Editing a nanobody against the nitrogen regulatory protein P-II

The starting design is a 125-residue nanobody that meets its target, P-II from Sebaldella, mainly through the CDR1 and CDR3 loops. All structures and outcomes here are computed by a model, and none is measured.

Target sequence: MKEVKILFASYLLDTVVSEIKESGVERYLILSKITGQWRKDLKHFDNHVWPGTDSMLLLIVEDEQAQEIVDVVRKIKDDLSDRIALAVIVTPIDAVVF

Starting nanobody: QVQLQESGGGLVQAGGSLRLSCAASGRAGFLQVMGWFRQAPGKEREFVATIALSDGDTYYTDSVKGRFTISRDNAKNTVYLQMNSLKPDDTAVYYCAASVVPFGPYSEEDFYDYWGQGTQVTVSS

This is the structural model for those sequences.
């Protein structure tokens, strides 16, 4: 099994959730109101200078499904402007208990 | 990729009305702002109107306020420009434009990431 973290600008939440649900994802957690910097010209600090926040989806999925999610995110980034804050991180899980 | 397709242009007499449509396809769910620019013969392309897709907030250039209305149908990934009380000075190619970010200088071309091919509007006197 894999832990998958999808990070993105918060205004994209509904669209990102819709994309991963098309991959059959049923279990996900949302971490909201994240602030920080992607690069010098792409920052979210929830203030007047750098408005907005980021969000993260935390997924626990099988290895095949994790690869499908990576492929979806790669396709989105290839298809769209590089101004979109969107990333995916995949980590192997040694143990998980539900 | 996002693709924008305009429709609804044509020939109309002064005082008449037209409704333009712009349908977005591909990754259209990532679009945050859509709008209209126009280019008259021999002139620079100019801002007409824009709409924020999340909340429906609108912005218009002064020369079209009260005559033009931009609206959206998010379920169809489509925006509309209702053009009333048309004048010969409104004659131009009208371009749909879209941005993947929700904030910025809406009246500037560099804010927009995607452009349609344009639709001709001709207003006869």

Numbering runs sequentially along each chain and follows no antibody scheme. In CDR1, Phe30 lies against the target's Leu12, Thr15, Ile76, Leu80 and Ile84, a mostly nonpolar patch formed by two helices and a loop. Nearby, the nanobody's Arg27 forms salt bridges with the target's Glu19 and Asp79. CDR3 reaches from the target's helical Tyr11 to its loop residues Ser81 and Arg83.

Each mutant is compared with the parent, meaning the best design so far. Edited residues always belong to the nanobody.

1. What does Phe30→Met + Phe111→Trp do? Prediction: computed binding goes down sharply. The parent's Phe30 covers the nonpolar patch, and Phe111 in CDR3 makes a backbone hydrogen bond to the target's Arg83. The mutant has no reliable pose from which to read new contacts. Losing a flat ring at 30 or adding bulk at 111 could be responsible.

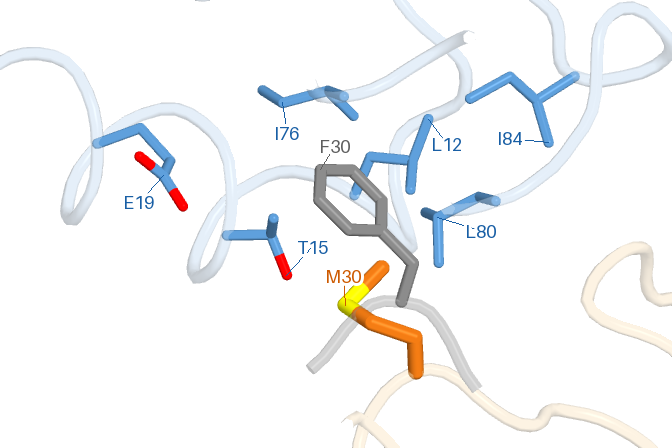
Phe30→Met beside target Leu12, Thr15, Ile76, Leu80 and Ile84, with the old side chain gray, the new one orange and target residues blue. These views use one predicted model apiece and draw its polar contacts as dashes; the description keeps to bonds found in a majority of the models.

2. How does Asp113→Asn in CDR3 fare? Prediction: it falls far behind, and the model cannot place it with confidence. Asp113 hydrogen-bonds to the target's Ser81 and forms a salt bridge with Arg83. Asparagine has nearly the same shape but is neutral, which suggests that the negative charge matters.

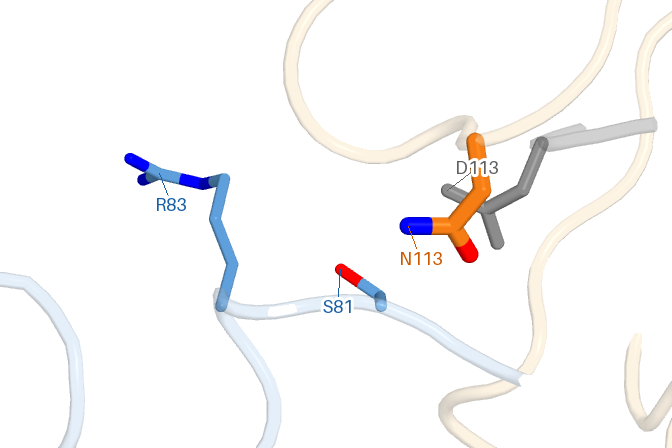
Asp113→Asn with target Ser81 and Arg83.

3. What follows from Val100→Arg + Tyr114→Asn, both in CDR3? Prediction: the pair greatly destabilizes the complex, leaving its arrangement uncertain. Val100 rests on the target's Ile84 and makes a backbone hydrogen bond to Tyr11, while Tyr114 bonds to the backbone of target Ser81. Arginine may suit its nonpolar neighbor poorly, and asparagine may be too short to replace tyrosine, but the effects cannot be separated.

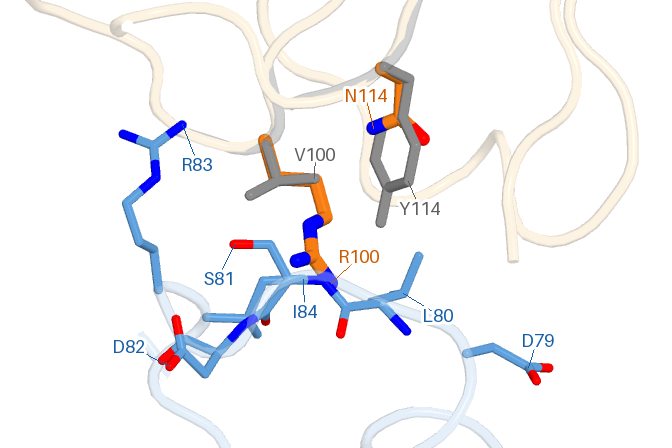
Val100→Arg + Tyr114→Asn, overlaid on the parent's pose, with target residues Asp79 through Ile84.

4. What is the effect of Ser99→Tyr in CDR3? Prediction: affinity falls steeply, and no dependable pose emerges. Ser99 offers a small hydroxyl to the target's Arg83. Tyrosine holds its hydroxyl at the far end of a large ring, so it probably cannot make the same hydrogen bond and may crowd the loop.

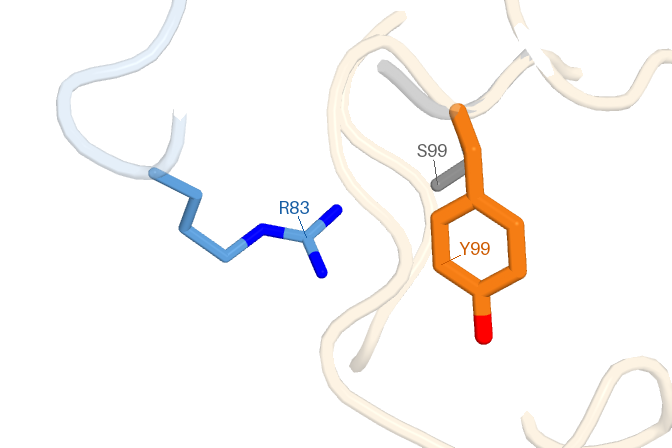
Ser99→Tyr, overlaid on the parent's pose, with target Arg83.

5. How does Asp113→Thr compare? Prediction: it strongly diminishes binding, and its position on the target is unresolved. Threonine could in principle hydrogen-bond to the target's Ser81, but like asparagine it cannot form a salt bridge with Arg83. Polarity alone seems insufficient here.

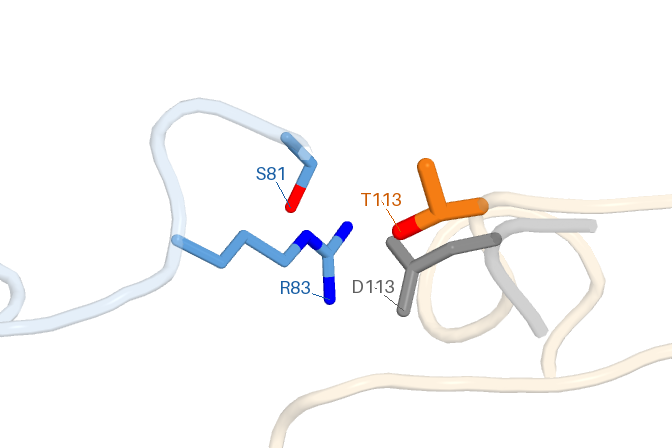
Asp113→Thr with target Ser81 and Arg83.

6. What happens with Phe30→Trp in CDR1? Prediction: computed binding goes up. Tryptophan keeps phenylalanine's contacts with the target's Leu12, Thr15, Ile76, Leu80 and Ile84, and extends to Val16, Glu19 and the strand residue Leu86. It also hydrogen-bonds to Glu19. The larger ring appears to fill the space between the helices better, with an NH suited to its polar edge. This mutant becomes the parent.

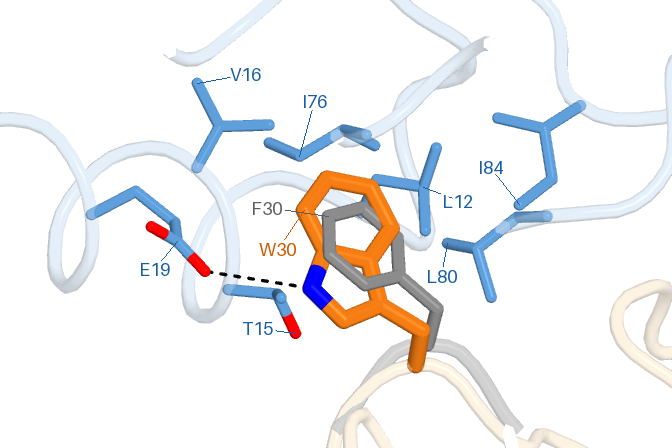
Phe30→Trp among target Leu12, Thr15, Val16, Glu19, Ile76, Leu80 and Ile84.

7. Where does Ser99→Thr leave the design? Prediction: it comes out behind. Serine's hydrogen bond to the target's Arg83 gives way to a glancing contact, and the nanobody's Gly29 loses its backbone bond to target Thr15. The added methyl may turn the hydroxyl away from its partner. As with tyrosine, this position seems to have little room to spare.

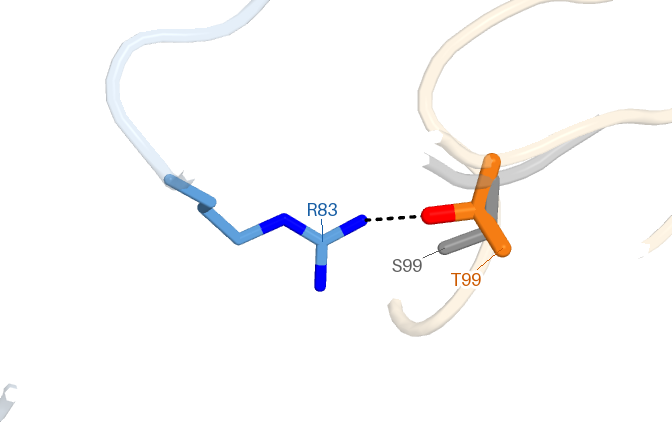
Ser99→Thr with target Arg83.

8. What does Val100→Leu do? Prediction: affinity is essentially unchanged. Leucine keeps the contact with the target's Ile84 and adds Leu80 and Ser81, while the nanobody's Phe103 reaches target Pro51. However, the hydrogen bonds from nanobody positions 100, 29 and 30 to target Tyr11, Thr15 and Glu19, respectively, disappear. Extra packing seems to offset lost polar contacts, and the parent keeps valine.

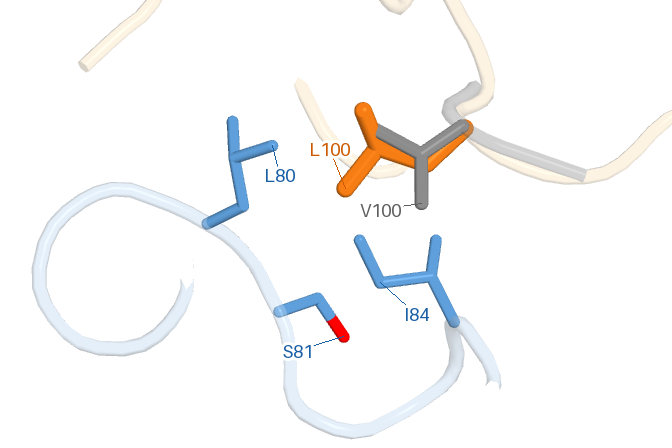
Val100→Leu with target Leu80, Ser81 and Ile84.

9. How does Pro102→Asp in CDR3 turn out? Prediction: it finishes about level with the parent. Proline lies against the target's Tyr11, whereas aspartate touches and hydrogen-bonds to His44. Tyr11 loses its contacts with the nanobody's Gln32 and Val100 but gains Leu53 and Ser54 in CDR2. The interface appears to shift without a net benefit, so proline stays.

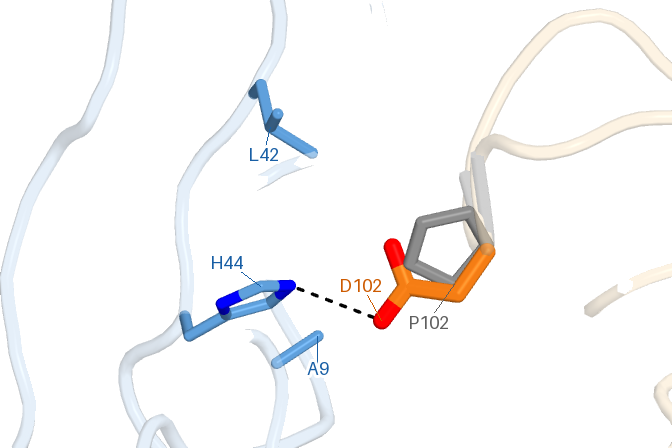
Pro102→Asp, with the parent overlaid on the mutant's pose, near target Ala9, Leu42 and His44.

10. What comes of Trp30→Leu? Prediction: computed binding drops a long way, with no trustworthy pose. Leucine is nonpolar, but it lacks tryptophan's reach across the two target helices and cannot hydrogen-bond to Glu19. Since phenylalanine holds a pose without that bond, the likelier problem is the loss of a broad aromatic surface.

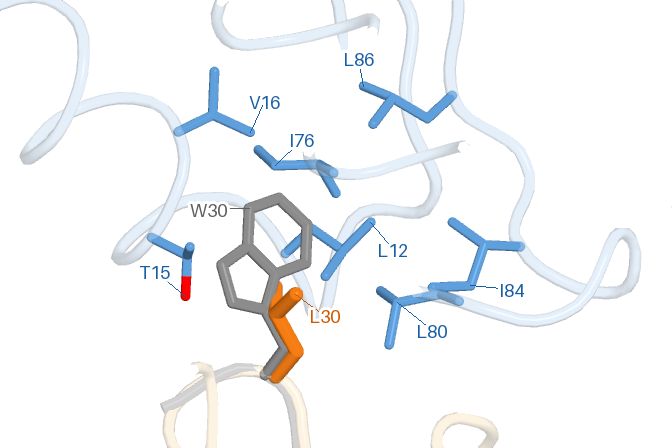
Trp30→Leu among target Leu12, Thr15, Val16, Ile76, Leu80, Ile84 and Leu86.

11. What is the result of Arg27→Trp + Phe111→Glu? Prediction: the pair stabilizes the complex. Trp27 gives up arginine's salt bridges to the target's Glu19 and Asp79, but keeps its packing against Ile76, Asp79 and Leu80, adds Lys75 and hydrogen-bonds to Asp79. Glu111 preserves the backbone bond to target Arg83 and adds a salt bridge to it.

Elsewhere, the nanobody's Phe103 settles against target Tyr11 and Pro51, while Trp30 loses touch with Ile84. A broad ring on the helix and an acid beside the arginine are both plausible gains, though neither is tested alone. Both edits pass into the new parent.

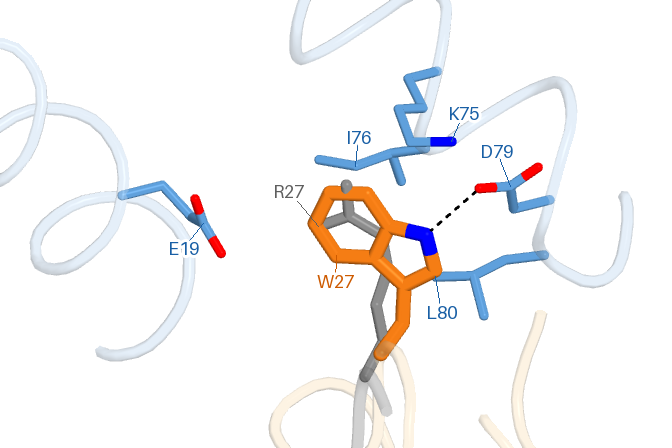
Arg27→Trp with target Glu19, Lys75, Ile76, Asp79 and Leu80.

12. How does Gly29→Leu + Pro102→Ala perform? Prediction: affinity falls sharply, and the model finds no convincing placement. Gly29 in CDR1 makes a backbone hydrogen bond to the target's Thr15, and Pro102 touches Tyr11. Leucine may crowd the helix or restrict a turn that glycine allows. Aspartate is tolerated at 102 in an earlier parent, so proline is not always needed, but either edit could be the cause here.

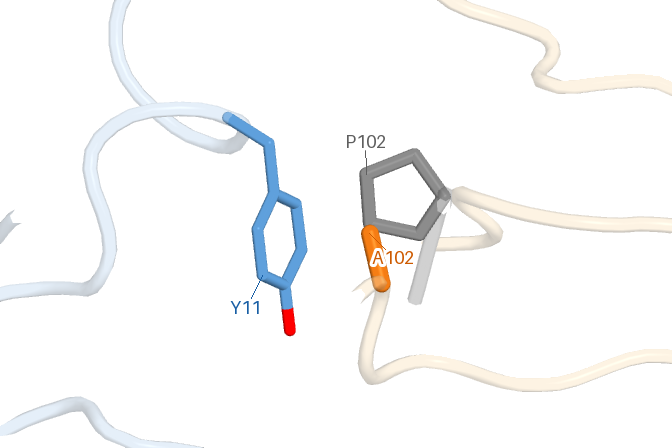
Pro102→Ala with target Tyr11.

13. What does Tyr112→Gly do to CDR3? Prediction: it severely destabilizes the complex, and the pose becomes uncertain. Tyr112 only grazes the target's Arg83, so direct contacts do not explain this. It sits between the nanobody's Glu111 and Asp113, and a flexible glycine may loosen the stretch that presents both acids.

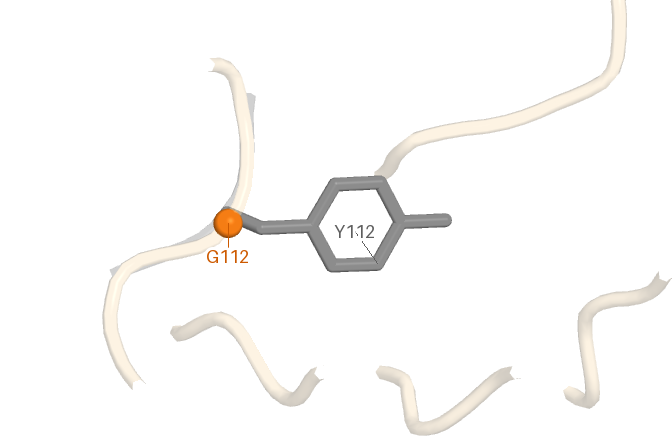
Tyr112→Gly, overlaid on the parent's pose, with no target residue near enough to draw.

14. How does Asp113→Thr fare in the current parent? Prediction: it again comes out far behind. Threonine makes no lasting contact with the target, forfeiting aspartate's bonds to Ser81 and Arg83. The nanobody's Trp27 and Trp30 also lose their hydrogen bonds to target Asp79 and Glu19, and a little new packing elsewhere does not compensate. Evidently the acid at 111 cannot stand in for the one at 113.

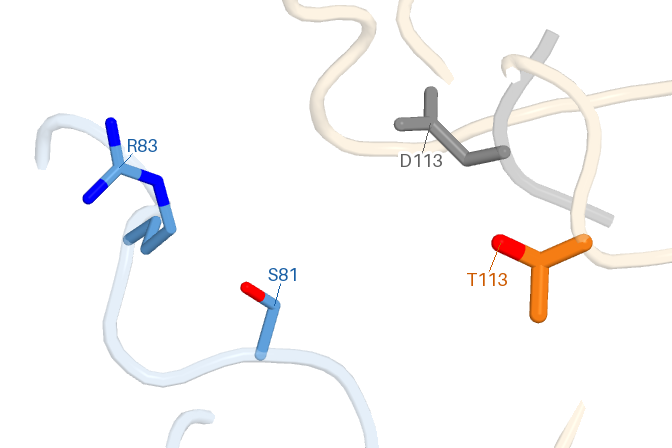
Asp113→Thr in the current parent, with target Ser81 and Arg83.

15. What happens with Glu111→Thr? Prediction: it greatly diminishes binding. Both the salt bridge and the backbone bond to the target's Arg83 vanish. The nanobody's Val100 and Phe103 also let go of target Tyr11, and Phe103 leaves Pro51. Charge may be only part of the reason, because uncharged phenylalanine supports that backbone bond in the starting design. Short, branched threonine may alter the shape of the loop.

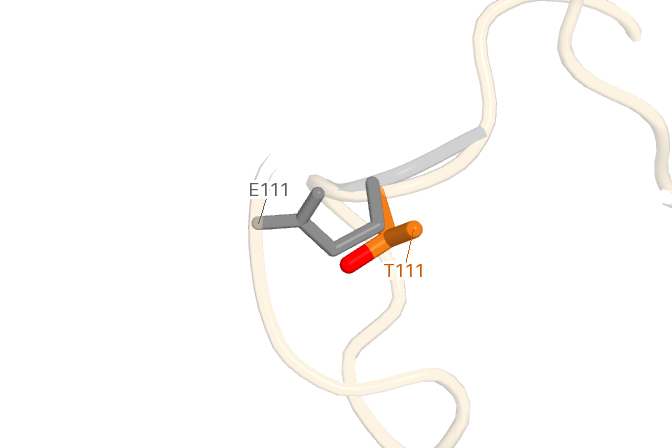
Glu111→Thr, with the parent overlaid on the mutant's pose and no target residue near enough to draw.

16. What is the effect of Ser54→Lys in CDR2? Prediction: affinity rises. Serine has no consistent contact with the target, whereas lysine hydrogen-bonds to the backbone of Tyr11. Its length probably lets the amino group reach a carbonyl that serine cannot, adding an attachment point beside the existing interface. Lys54 is carried forward.

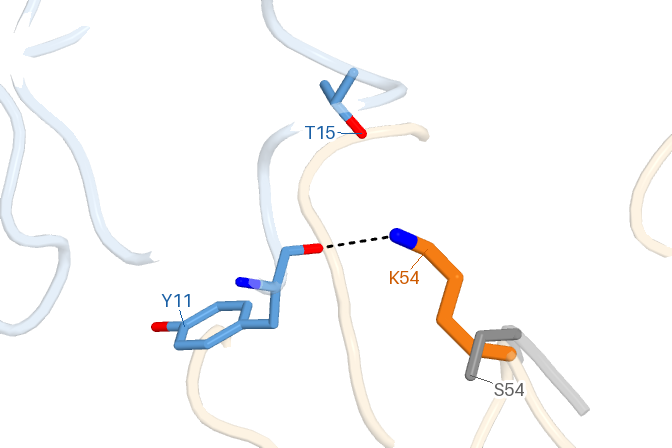
Ser54→Lys with target Tyr11 and Thr15.

17. Where does Val100→Ile + Tyr114→Leu land? Prediction: computed binding goes down substantially. Isoleucine retains valine's contacts with the target's Tyr11, Arg83 and Ile84 and adds Leu80 and Ser81. Leu114 loses tyrosine's hydrogen bond to the Ser81 backbone and makes no steady contact in its place, while the nanobody's Phe103 slips off target Gly52. Since leucine at 100 is tolerated earlier, losing Tyr114 is the likelier cause, although no mutant isolates it.

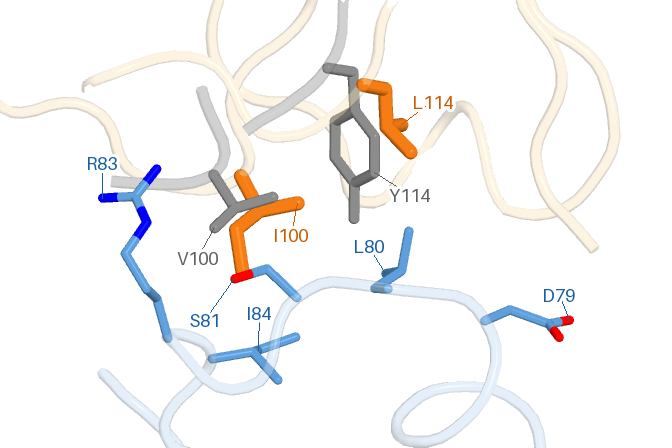
Val100→Ile + Tyr114→Leu with target Asp79, Leu80, Ser81, Arg83 and Ile84.

18. What follows from Pro102→Ala + Phe103→Leu? Prediction: the mutant trails the parent by a wide margin and has no well-defined pose. Both original residues lie against the target's Tyr11, and Phe103 also covers Pro51 and Gly52 in a target loop. Replacing both rings may cost packing and loop rigidity together, but each edit's share is unknown.

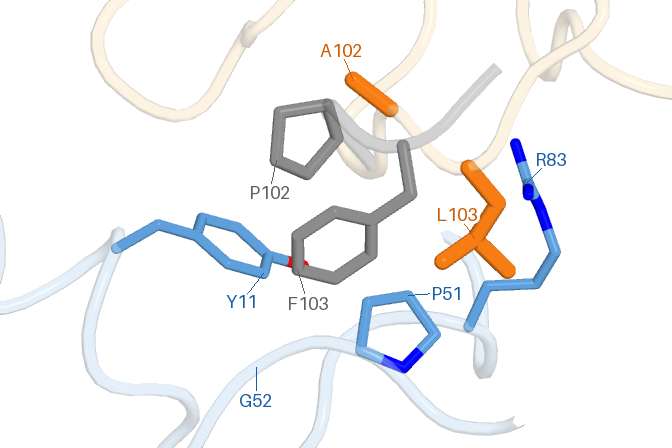
Pro102→Ala + Phe103→Leu, overlaid on the parent's pose, with target Tyr11, Pro51, Gly52 and Arg83.

The best design overall is mutant 16, which carries Arg27→Trp + Phe30→Trp + Ser54→Lys + Phe111→Glu. It comes out far ahead of the start in the prediction, although confidence in its modelled interface is only moderate.

Final nanobody: QVQLQESGGGLVQAGGSLRLSCAASGWAGWLQVMGWFRQAPGKEREFVATIALKDGDTYYTDSVKGRFTISRDNAKNTVYLQMNSLKPDDTAVYYCAASVVPFGPYSEEDEYDYWGQGTQVTVSS

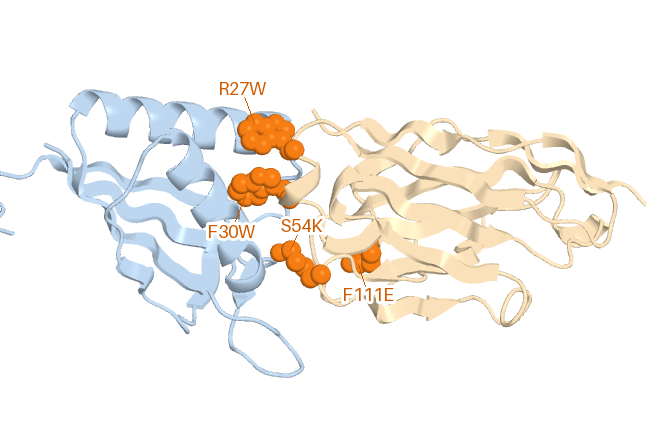
The whole final complex, with the target pale blue, the nanobody pale orange and the side chains that differ from the start as orange spheres.

Against the target's two helices, the predictions favor broad aromatic side chains. The clearest case is Trp30, which spans Leu12, Val16, Ile76, Leu80 and Leu86. Trp27 covers the neighboring surface from Lys75 to Leu80, though its benefit is seen only together with Glu111.

Around the target's Ser81 and Arg83, they favor well-placed polar groups: the acids Asp113 and Glu111, the small hydroxyl of Ser99, and probably Tyr114. Near target Tyr11, they favor the long hydrogen-bond donor Lys54, alongside the packing of Pro102 and Phe103. Position 100 accepts nonpolar valine or leucine against target Ile84.

The predictions argue against a smaller aliphatic residue at 30, anything bulkier than serine at 99, threonine at 111, glycine at 112 and a neutral residue at 113. Gly29, Phe103 and Tyr114 are also best kept, with the caution that their replacements are tested only in pairs.